Designing a nanobody against a Marinomonas ushuaiensis membrane protein

The target is a membrane protein from Marinomonas ushuaiensis.

Target sequence, possibly a single domain: MEVKRFDSAEPYDAKGHFNMSAMRLQGKGVTNLEDYWVGFSTFLPGGGADKASAPTGKVYVVLKGEMTVTSSDGEVILGQYDSCYLPPNTERSIENKTNNPVQMLVISPN

Starting nanobody, numbered sequentially: QVQLQESGGGLVQPGGSLRLSCAASGTLLKYNVLGWYRQAPGKERELVASIFSNGVKAYAESVEGRFTISRDNVKNTLYLQMNSLKPEDTAMYYCRDFDRESWGQGTQVTVSS

Computed backbone of the complex, before any changes:
């Protein structure tokens, strides 16, 4: 069992993201989990990520606030405890269009 | 329950400076993001400055370059240094963590000649 305390979580650089902080909770060398990683992202009002795709699928789980996710499949607003799956190579952008910070988990295979 | 208490507001002339403080009854290091909000008369509360647990800072466009957020983890205190104050900065100022659901009384900042 490998426990990662939130107050010891390390930041990582999320390319194409702005007005936000990204922390690694599990995997990617933070723990010995090798199949996927778990990130914790906080987006300020107006924060988000530019239109981009990745070769790996992503799951977003909103923990607090409302996050707007836009892809070729349309636009969706994710509220607290909502989640979405973005298949590999899906172009998406995300934006916090509210006046409050958004907290969101990001789960991705390596 | 962590309590946050704002102080340091007052009446100041345009171009002046104030330093707001936010004392916490618990550790600030447990919070992912802390911020200063303000509410001007007749307007909604807005986030004007934030500091993340990893040290990243962000500011509303209207205060960037004039306001500086900082924290002292030993004193468990969040600060907002406000320089080059303008009448439009007149508001009730609140500190808050993202997880709090209630607002304190805040500290009034009035910029008037």
């Amino acid at each position: 069992m490998e426990v990662k305390r939130f107050d010891s979580a390390e930041p990582y650089d999320a390319k194409g993201h702005f007005n936000m902080s990204a922390m690694r909770l599990q995997g990617k060398g933070v723990t010995n989990l090798e199949d996927y990683w778990v990130g914790f992202s906080t987006f300020l009002p107006g924060g988000g990520a530019d239109k981009a795709s990745a070769p790996t699928g992503k799951v977003y789980v909103v923990l607090k606030g409302e996050m707007t996710v836009t892809s070729s499949d349309g636009e969706v607003i994710l509220g607290q405890y909502d989640s979405c799956y973005l298949p590999p190579n899906t172009e998406r952008s995300i934006e916090n269009k509210t006046n409050n910070p958004v907290q969101m988990l990001v789960i991705s295979p390596n | 329950q962590v309590q946050l208490q704002e102080s340091g507001g007052g009446l100041v002339q345009p171009g002046g400076s104030l330093r707001l403080s936010c004392a916490a009854s618990g550790t600030l290091l447990k919070y992912n993001v802390l911020g200063w909000y303000r509410q001007a008369p007749g307007k909604e509360r807005e986030l004007v400055a934030s500091i993340f647990s990893n040290g990243v800072k962000a500011y509303a466009e209207s205060v960037e370059g004039r306001f500086t957020i900082s924290r002292d983890n030993v004193k468990n205190t969040l600060y907002l240094q406000m320089n080059s104050l303008k009448p439009e900065d007149t508001a009730m100022y609140y500190c808050r963590d993202f997880d709090r659901e209630s607002w304190g009384q805040g500290t009034q900042v009035t910029v008037s000649s």

Every structure here, and every gain, loss or tie in binding, is computed rather than measured.

Mutant 1. Q: The binder's Y31, in CDR1, has no steady contact with the target. If the starting design, our first baseline, acquires Y31N, which way does binding move? A: Downward, the prediction says. The mutant cannot be placed on the target with confidence, so contacts do not explain the loss. The baseline stays.

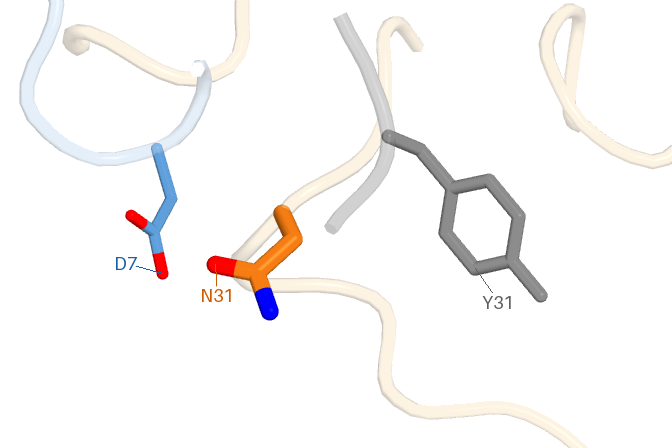
Y31N near target D7, with the old side chain in gray, the new one in orange and the target in blue. These views use one predicted model apiece and draw its polar contacts as dashes; the text counts only contacts that most of the models share.

Mutant 2. Q: The binder's K57, in CDR2, makes no consistent contact. Does K57Y help or hurt? A: Neither; predicted binding is about the same, and the baseline is kept. Y57 only grazes target N19 and L44. Elsewhere, CDR1 picks up contacts with target F6, E10 and P11, while binder N54 loses its hydrogen bond to target S21, changes that may offset each other.

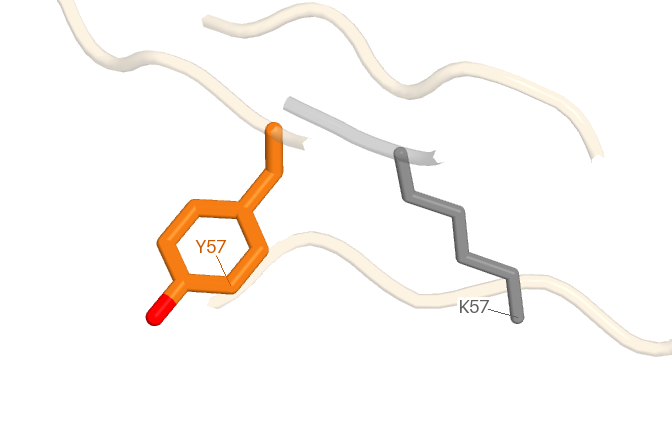
K57Y, with no target residue near enough to be drawn.

Mutant 3. Q: The binder's F52, in CDR2, rests against target M20, S21, T42 and L44. Should F52Y be avoided? A: Yes, predicted binding drops, so F52 stays. No reliable binding geometry emerges. Tyrosine adds only a hydroxyl, which suggests that this partly hydrophobic patch has little tolerance for a longer, more polar aromatic side chain.

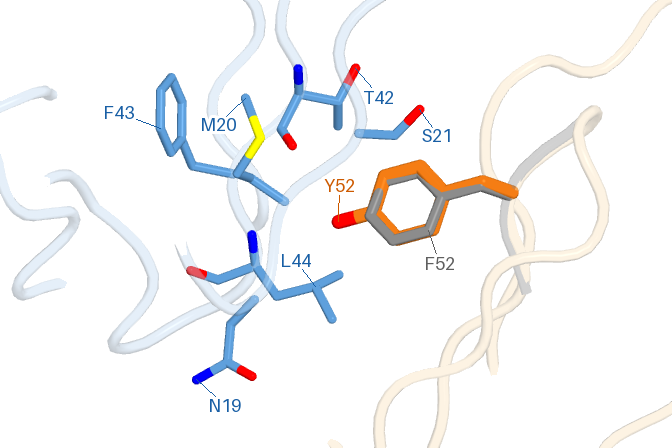
F52Y, laid onto the baseline's pose, with target N19, M20, S21, T42, F43 and L44.

Mutant 4. Q: The binder's N32, in CDR1, has no steady contact, while F98, in CDR3, touches target P101 and makes a backbone hydrogen bond to target K64. I'm curious: do N32P and F98I leave the target bound more firmly? A: No, less firmly in the prediction, and both are discarded. The mutant's placement is uncertain. Proline may distort CDR1, or isoleucine may cover target P101 less well than a ring does, but the two effects cannot be separated.

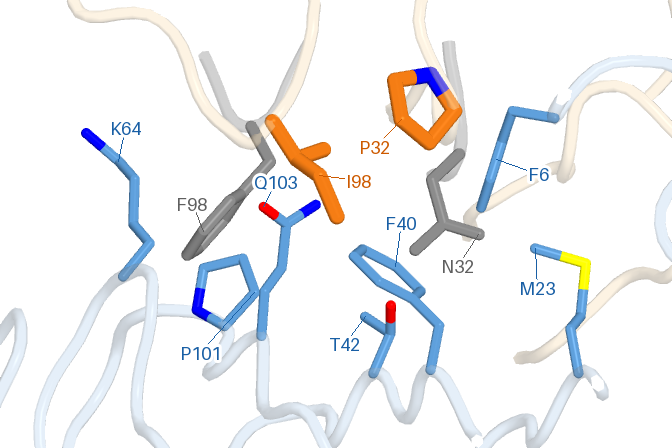
F98I and N32P, with target F6, M23, F40, T42, K64, P101 and Q103.

Mutant 5. Q: The binder's V33, in CDR1, touches target L44, part of the patch under binder F52, and D99, in CDR3, makes a backbone hydrogen bond to target K64. Is V33N with F52Y and D99I an upgrade? A: No, it is a predicted downgrade, and the baseline holds. There is no dependable model of the complex. F52Y is already unfavorable alone and may account for the loss, leaving the other two substitutions unjudged.

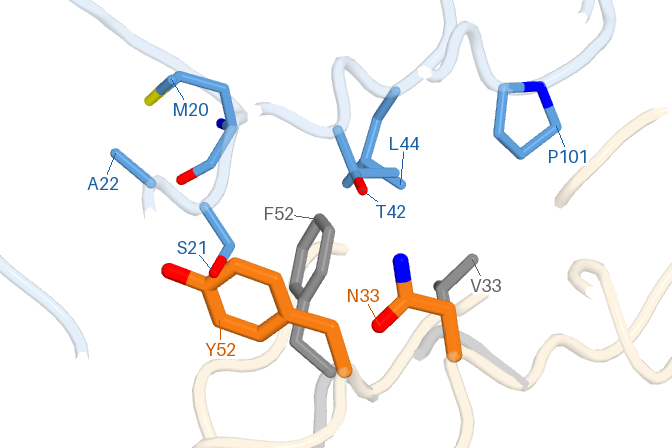
F52Y and V33N, laid onto the baseline's pose, with target M20, S21, A22, T42, L44 and P101.

Mutant 6. Q: The binder's L29 and Y31, in CDR1, and E101, in CDR3, all lack steady contacts. How does a mutant with L29F, Y31N and E101D bind compared with the baseline? A: It is predicted to bind more tightly and becomes the baseline. F29 lies against target F6 and D7. N31 hydrogen-bonds to the backbone of target A9 and touches P11 and M23, while D101 just brushes target K64. Binder K30 gains a backbone hydrogen bond to target D7 and a salt bridge with E10, although binder N54 loses its bond to target S21. CDR1's new hold on the target's N-terminal stretch probably drives the gain. No single substitution can take credit, and since Y31N alone is unfavorable, its value seems to depend on context.

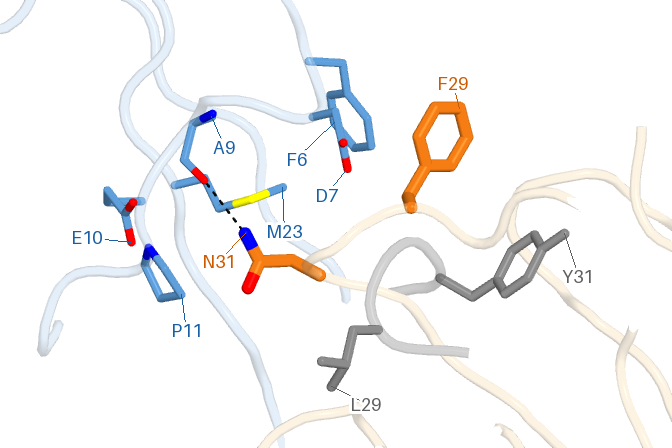
Y31N and L29F, with the old binder laid onto the new pose, beside target F6, D7, A9, E10, P11 and M23.

Mutant 7. Q: The binder's F52 still covers target M20, S21, T42 and L44, and its F98 lies against target K64, P101 and Q103. If the baseline acquires F52T and F98Y, which way does binding move? A: Upward, by the computed estimate, and both are carried forward. Y98 keeps the old contacts and adds a hydrogen bond to the backbone of target P101, while T52 touches only target S21 and L44. Binder N31 takes over contact with target F6 from F29, and binder K30 loses its salt bridge. The new hydrogen bond may help, or a smaller residue at 52 may let the loops settle better.

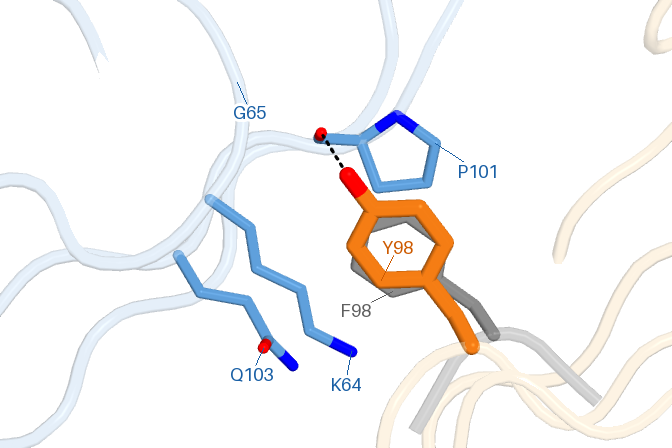
F98Y, with target K64, G65, P101 and Q103.

Mutant 8. Q: The binder's T52 contacts target S21 and L44. Does T52V help or hurt? A: It helps predicted binding, and V52 joins the baseline. Valine keeps both contacts and adds target T42, while binder F29 and K30 gain contacts with target D7. The two side chains have nearly the same shape, with a methyl replacing a hydroxyl, so this spot beside target L44 probably prefers a nonpolar group.

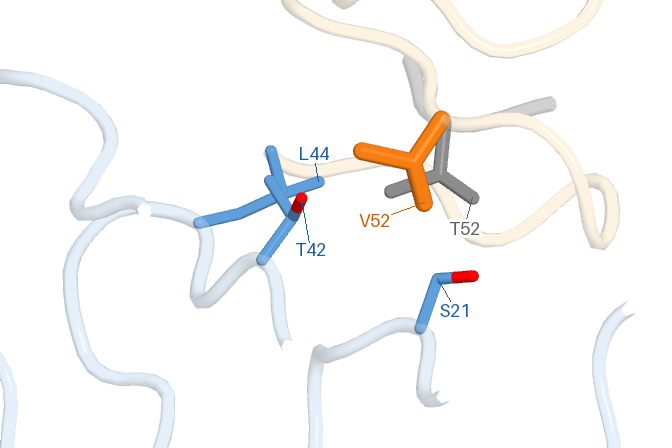
T52V, with target S21, T42 and L44.

Mutant 9. Q: The binder's V33 now touches target T42 and P101, its V52 sits on target S21, T42 and L44, and its D99 hydrogen-bonds to target Q103. Should the combination of V33T, V52H and D99L be avoided? A: Yes, predicted binding drops sharply, and none is kept. T33 loses target T42, H52 gains a hydrogen bond to target S21 but leaves L44, and L99 trades its bond for contact with target F6. CDR1 also loses contacts with target D7 and A9. Making both valines polar plausibly spoils the hydrophobic packing, though D99L may share the blame.

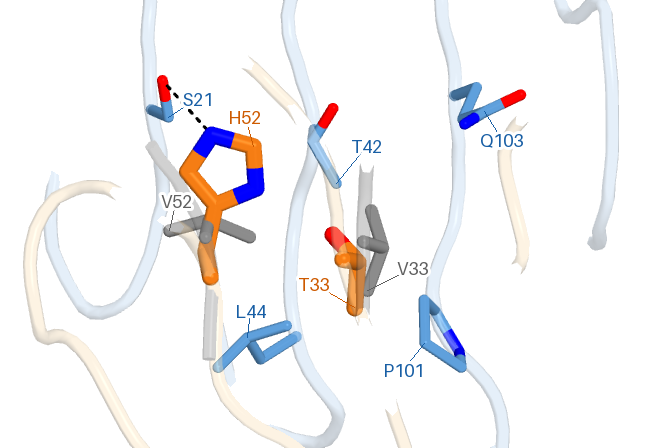
V52H and V33T, with target S21, T42, L44, P101 and Q103.

Mutant 10. Q: The binder's F29 touches target D7, its N31 hydrogen-bonds to the backbone of target F6, D7 and A9, and its V52 covers target S21, T42 and L44. Would you expect F29L, N31D and V52T to leave the target bound more firmly? A: No, far less firmly in the prediction, so the baseline stands. No trustworthy pose is found. V52T undoes a favorable step, and aspartate, unlike asparagine, has no side-chain donor for backbone carbonyls. Both probably matter, and F29L may too.

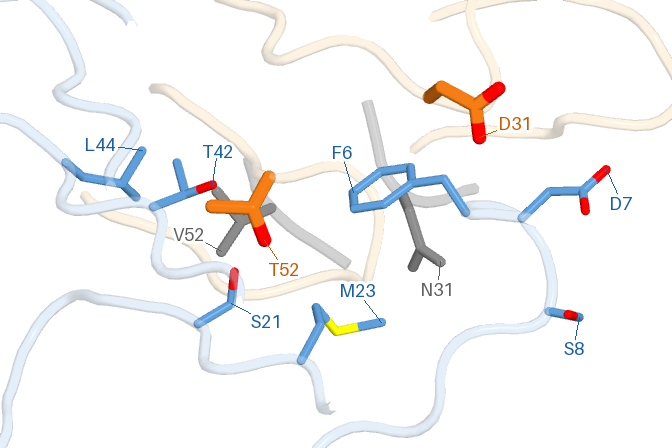
N31D and V52T, with target F6, D7, S8, S21, M23, T42 and L44.

Mutant 11. Q: The binder's K57 skims target L44, its Y98 engages target K64, P101 and Q103, and its D99 bonds to target Q103. Is K57A with Y98P and D99Y an upgrade? A: No, it is a computed downgrade and is dropped. A57 still skims target L44, and P98 hardly reaches target P101. Y99 takes over the old tyrosine's packing and its bond to target P101, but not the backbone bond to K64. Binder K30 also loses bonds to target D7, A9 and E10, so shifting the ring along CDR3 may unsettle CDR1.

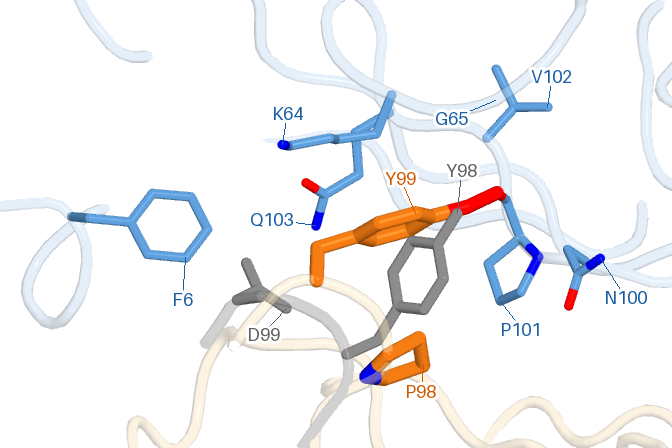
D99Y and Y98P, with target F6, K64, G65 and N100 through Q103.

Mutant 12. Q: In CDR2, the binder's N54 touches target P11 and S21 and hydrogen-bonds to the backbone of M20, while binder A58 rests on target L44. How does the mutant with N54M and A58M compare with the baseline? A: It is predicted to bind much more weakly and is set aside. M58 reaches target P45 as well as L44, but M54 has no steady contact, and CDR1 loses some of its hold on target D7. Losing the asparagine's polar anchor is a likely cause, although bulk at 58 could also displace the binder.

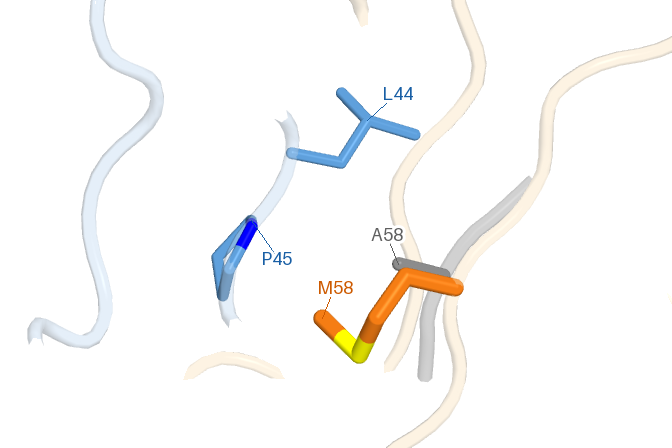
A58M, with target L44 and P45.

Mutant 13. Q: The binder's S53, in CDR2, hydrogen-bonds to target S21. Supposing the baseline acquires S53F, where does binding go? A: Downward, as modelled, so serine stays. F53 leans on target P11 and gives up the hydrogen bond. A large ring may fit poorly here, with too little new packing to repay the change.

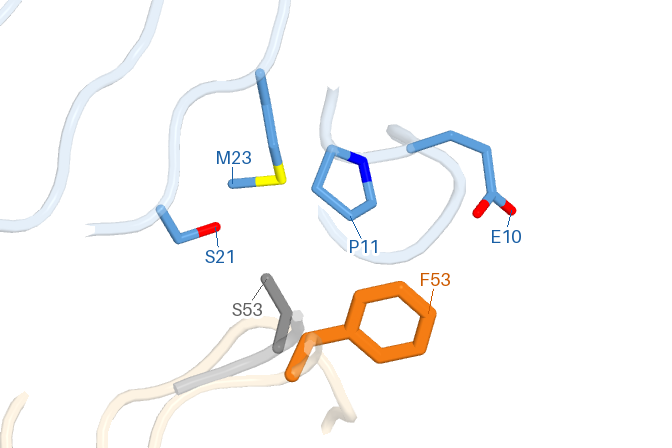
S53F, with target E10, P11, S21 and M23.

Mutant 14. Q: The binder's S50, in CDR2, makes only glancing contact with target L44 and P45. Does S50Y help or hurt? A: It hurts predicted binding and is not adopted. Y50 presses against target L44 and P101, but the binder's framework residue L47 loses target P45 and P101. The ring seems to win its contacts by crowding out a neighbor.

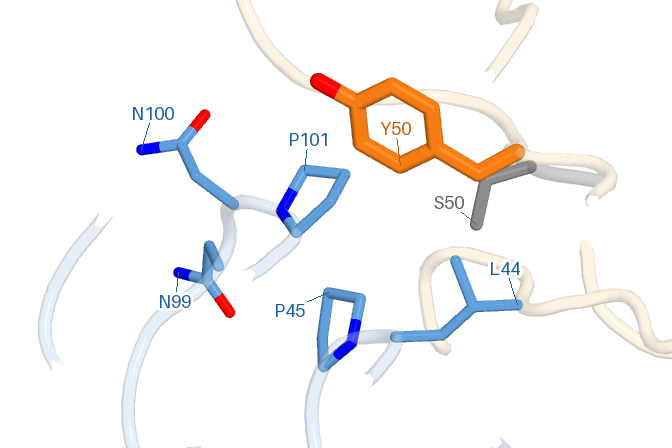
S50Y, with target L44, P45, N99, N100 and P101.

Mutant 15. Q: The binder's S53 bonds to target S21, and its R96, in CDR3, sits near the similarly charged target K64. Should S53G with R96I be avoided? A: Not necessarily; the pair is about neutral in the prediction, and the baseline is unchanged. G53 only brushes target P11, and I96 has no steady contact. Binder N31 and L47 lose contacts with target D7 and P45, respectively. Relief of the charge repulsion may balance these losses.

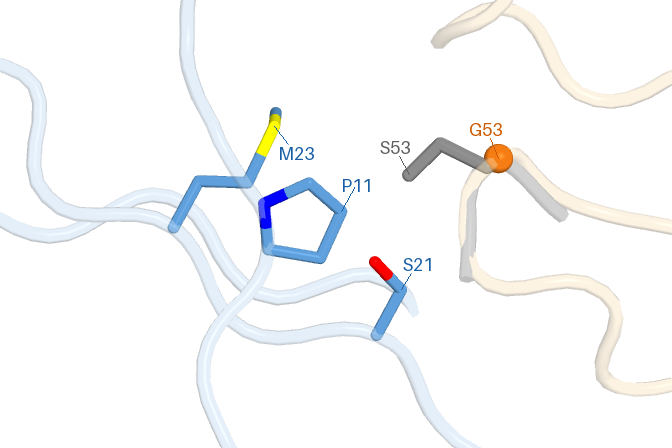
S53G, with target P11, S21 and M23.

Mutant 16. Q: The binder's V52 touches target S21, T42 and L44, and its Y98 lies on target K64, P101 and Q103, bonding to the P101 backbone. I wonder, do V52I and Y98F leave the target bound more firmly? A: No, about as firmly by the computed estimate, so neither is kept. I52 exchanges target T42 for M20, and F98 keeps the packing without the bond to target P101. Binder D99 gains a backbone bond to target K64, and binder R96 is no longer close to that lysine. These conservative substitutions probably preserve the packing that matters.

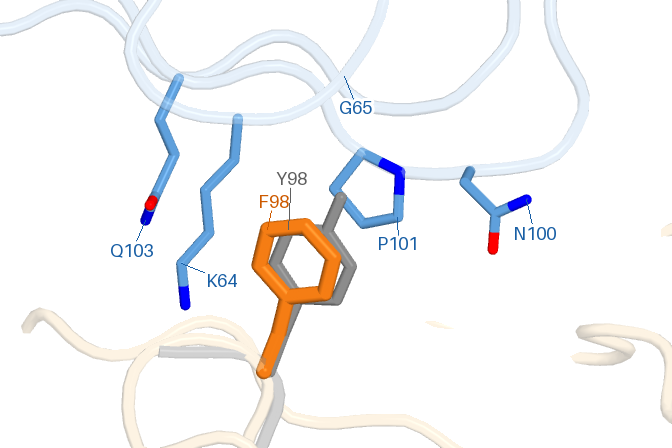
Y98F, with target K64, G65, N100, P101 and Q103.

The best design overall is mutant 8, which carries L29F, Y31N, F52V, F98Y and E101D. It is predicted to bind far better than the starting nanobody, and its interface is modelled with confidence.

Final sequence: QVQLQESGGGLVQPGGSLRLSCAASGTLFKNNVLGWYRQAPGKERELVASIVSNGVKAYAESVEGRFTISRDNVKNTLYLQMNSLKPEDTAMYYCRDYDRDSWGQGTQVTVSS

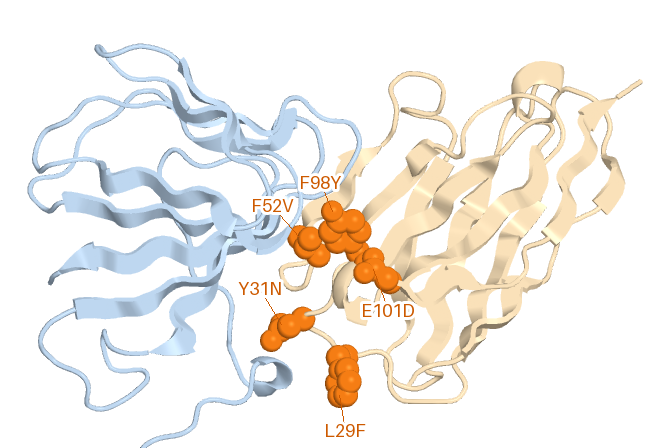
The whole final complex, with the target in pale blue, the binder in pale orange and the side chains that differ from the start as orange spheres.

What does this target want from a binder? The predictions favor a CDR1 that follows the target from F6 to E10, with binder F29 packing against target D7, binder K30 pairing with target E10, and a neutral N31 hydrogen-bonding to the backbone. That asparagine is favored only alongside other substitutions.

Around target S21, T42 and L44, they favor a compact nonpolar residue at binder position 52: valine beats threonine, and isoleucine appears tolerated. Binder V33, L47 and A58 extend the hydrophobic surface, while N54 supplies a polar link to the backbone of target M20. In CDR3, they favor an aromatic ring at 98 against target K64, P101 and Q103, with its hydroxyl apparently optional. Binder D99 bonds to target Q103, and binder D101 forms a salt bridge with target K64.

The predictions disfavor tyrosine at binder positions 50 and 52 and phenylalanine at 53. On the weaker evidence of combined substitutions, they also disfavor proline at 32 or 98, aspartate at 31, polar residues at 33, histidine at 52, and methionines at 54 and 58 together.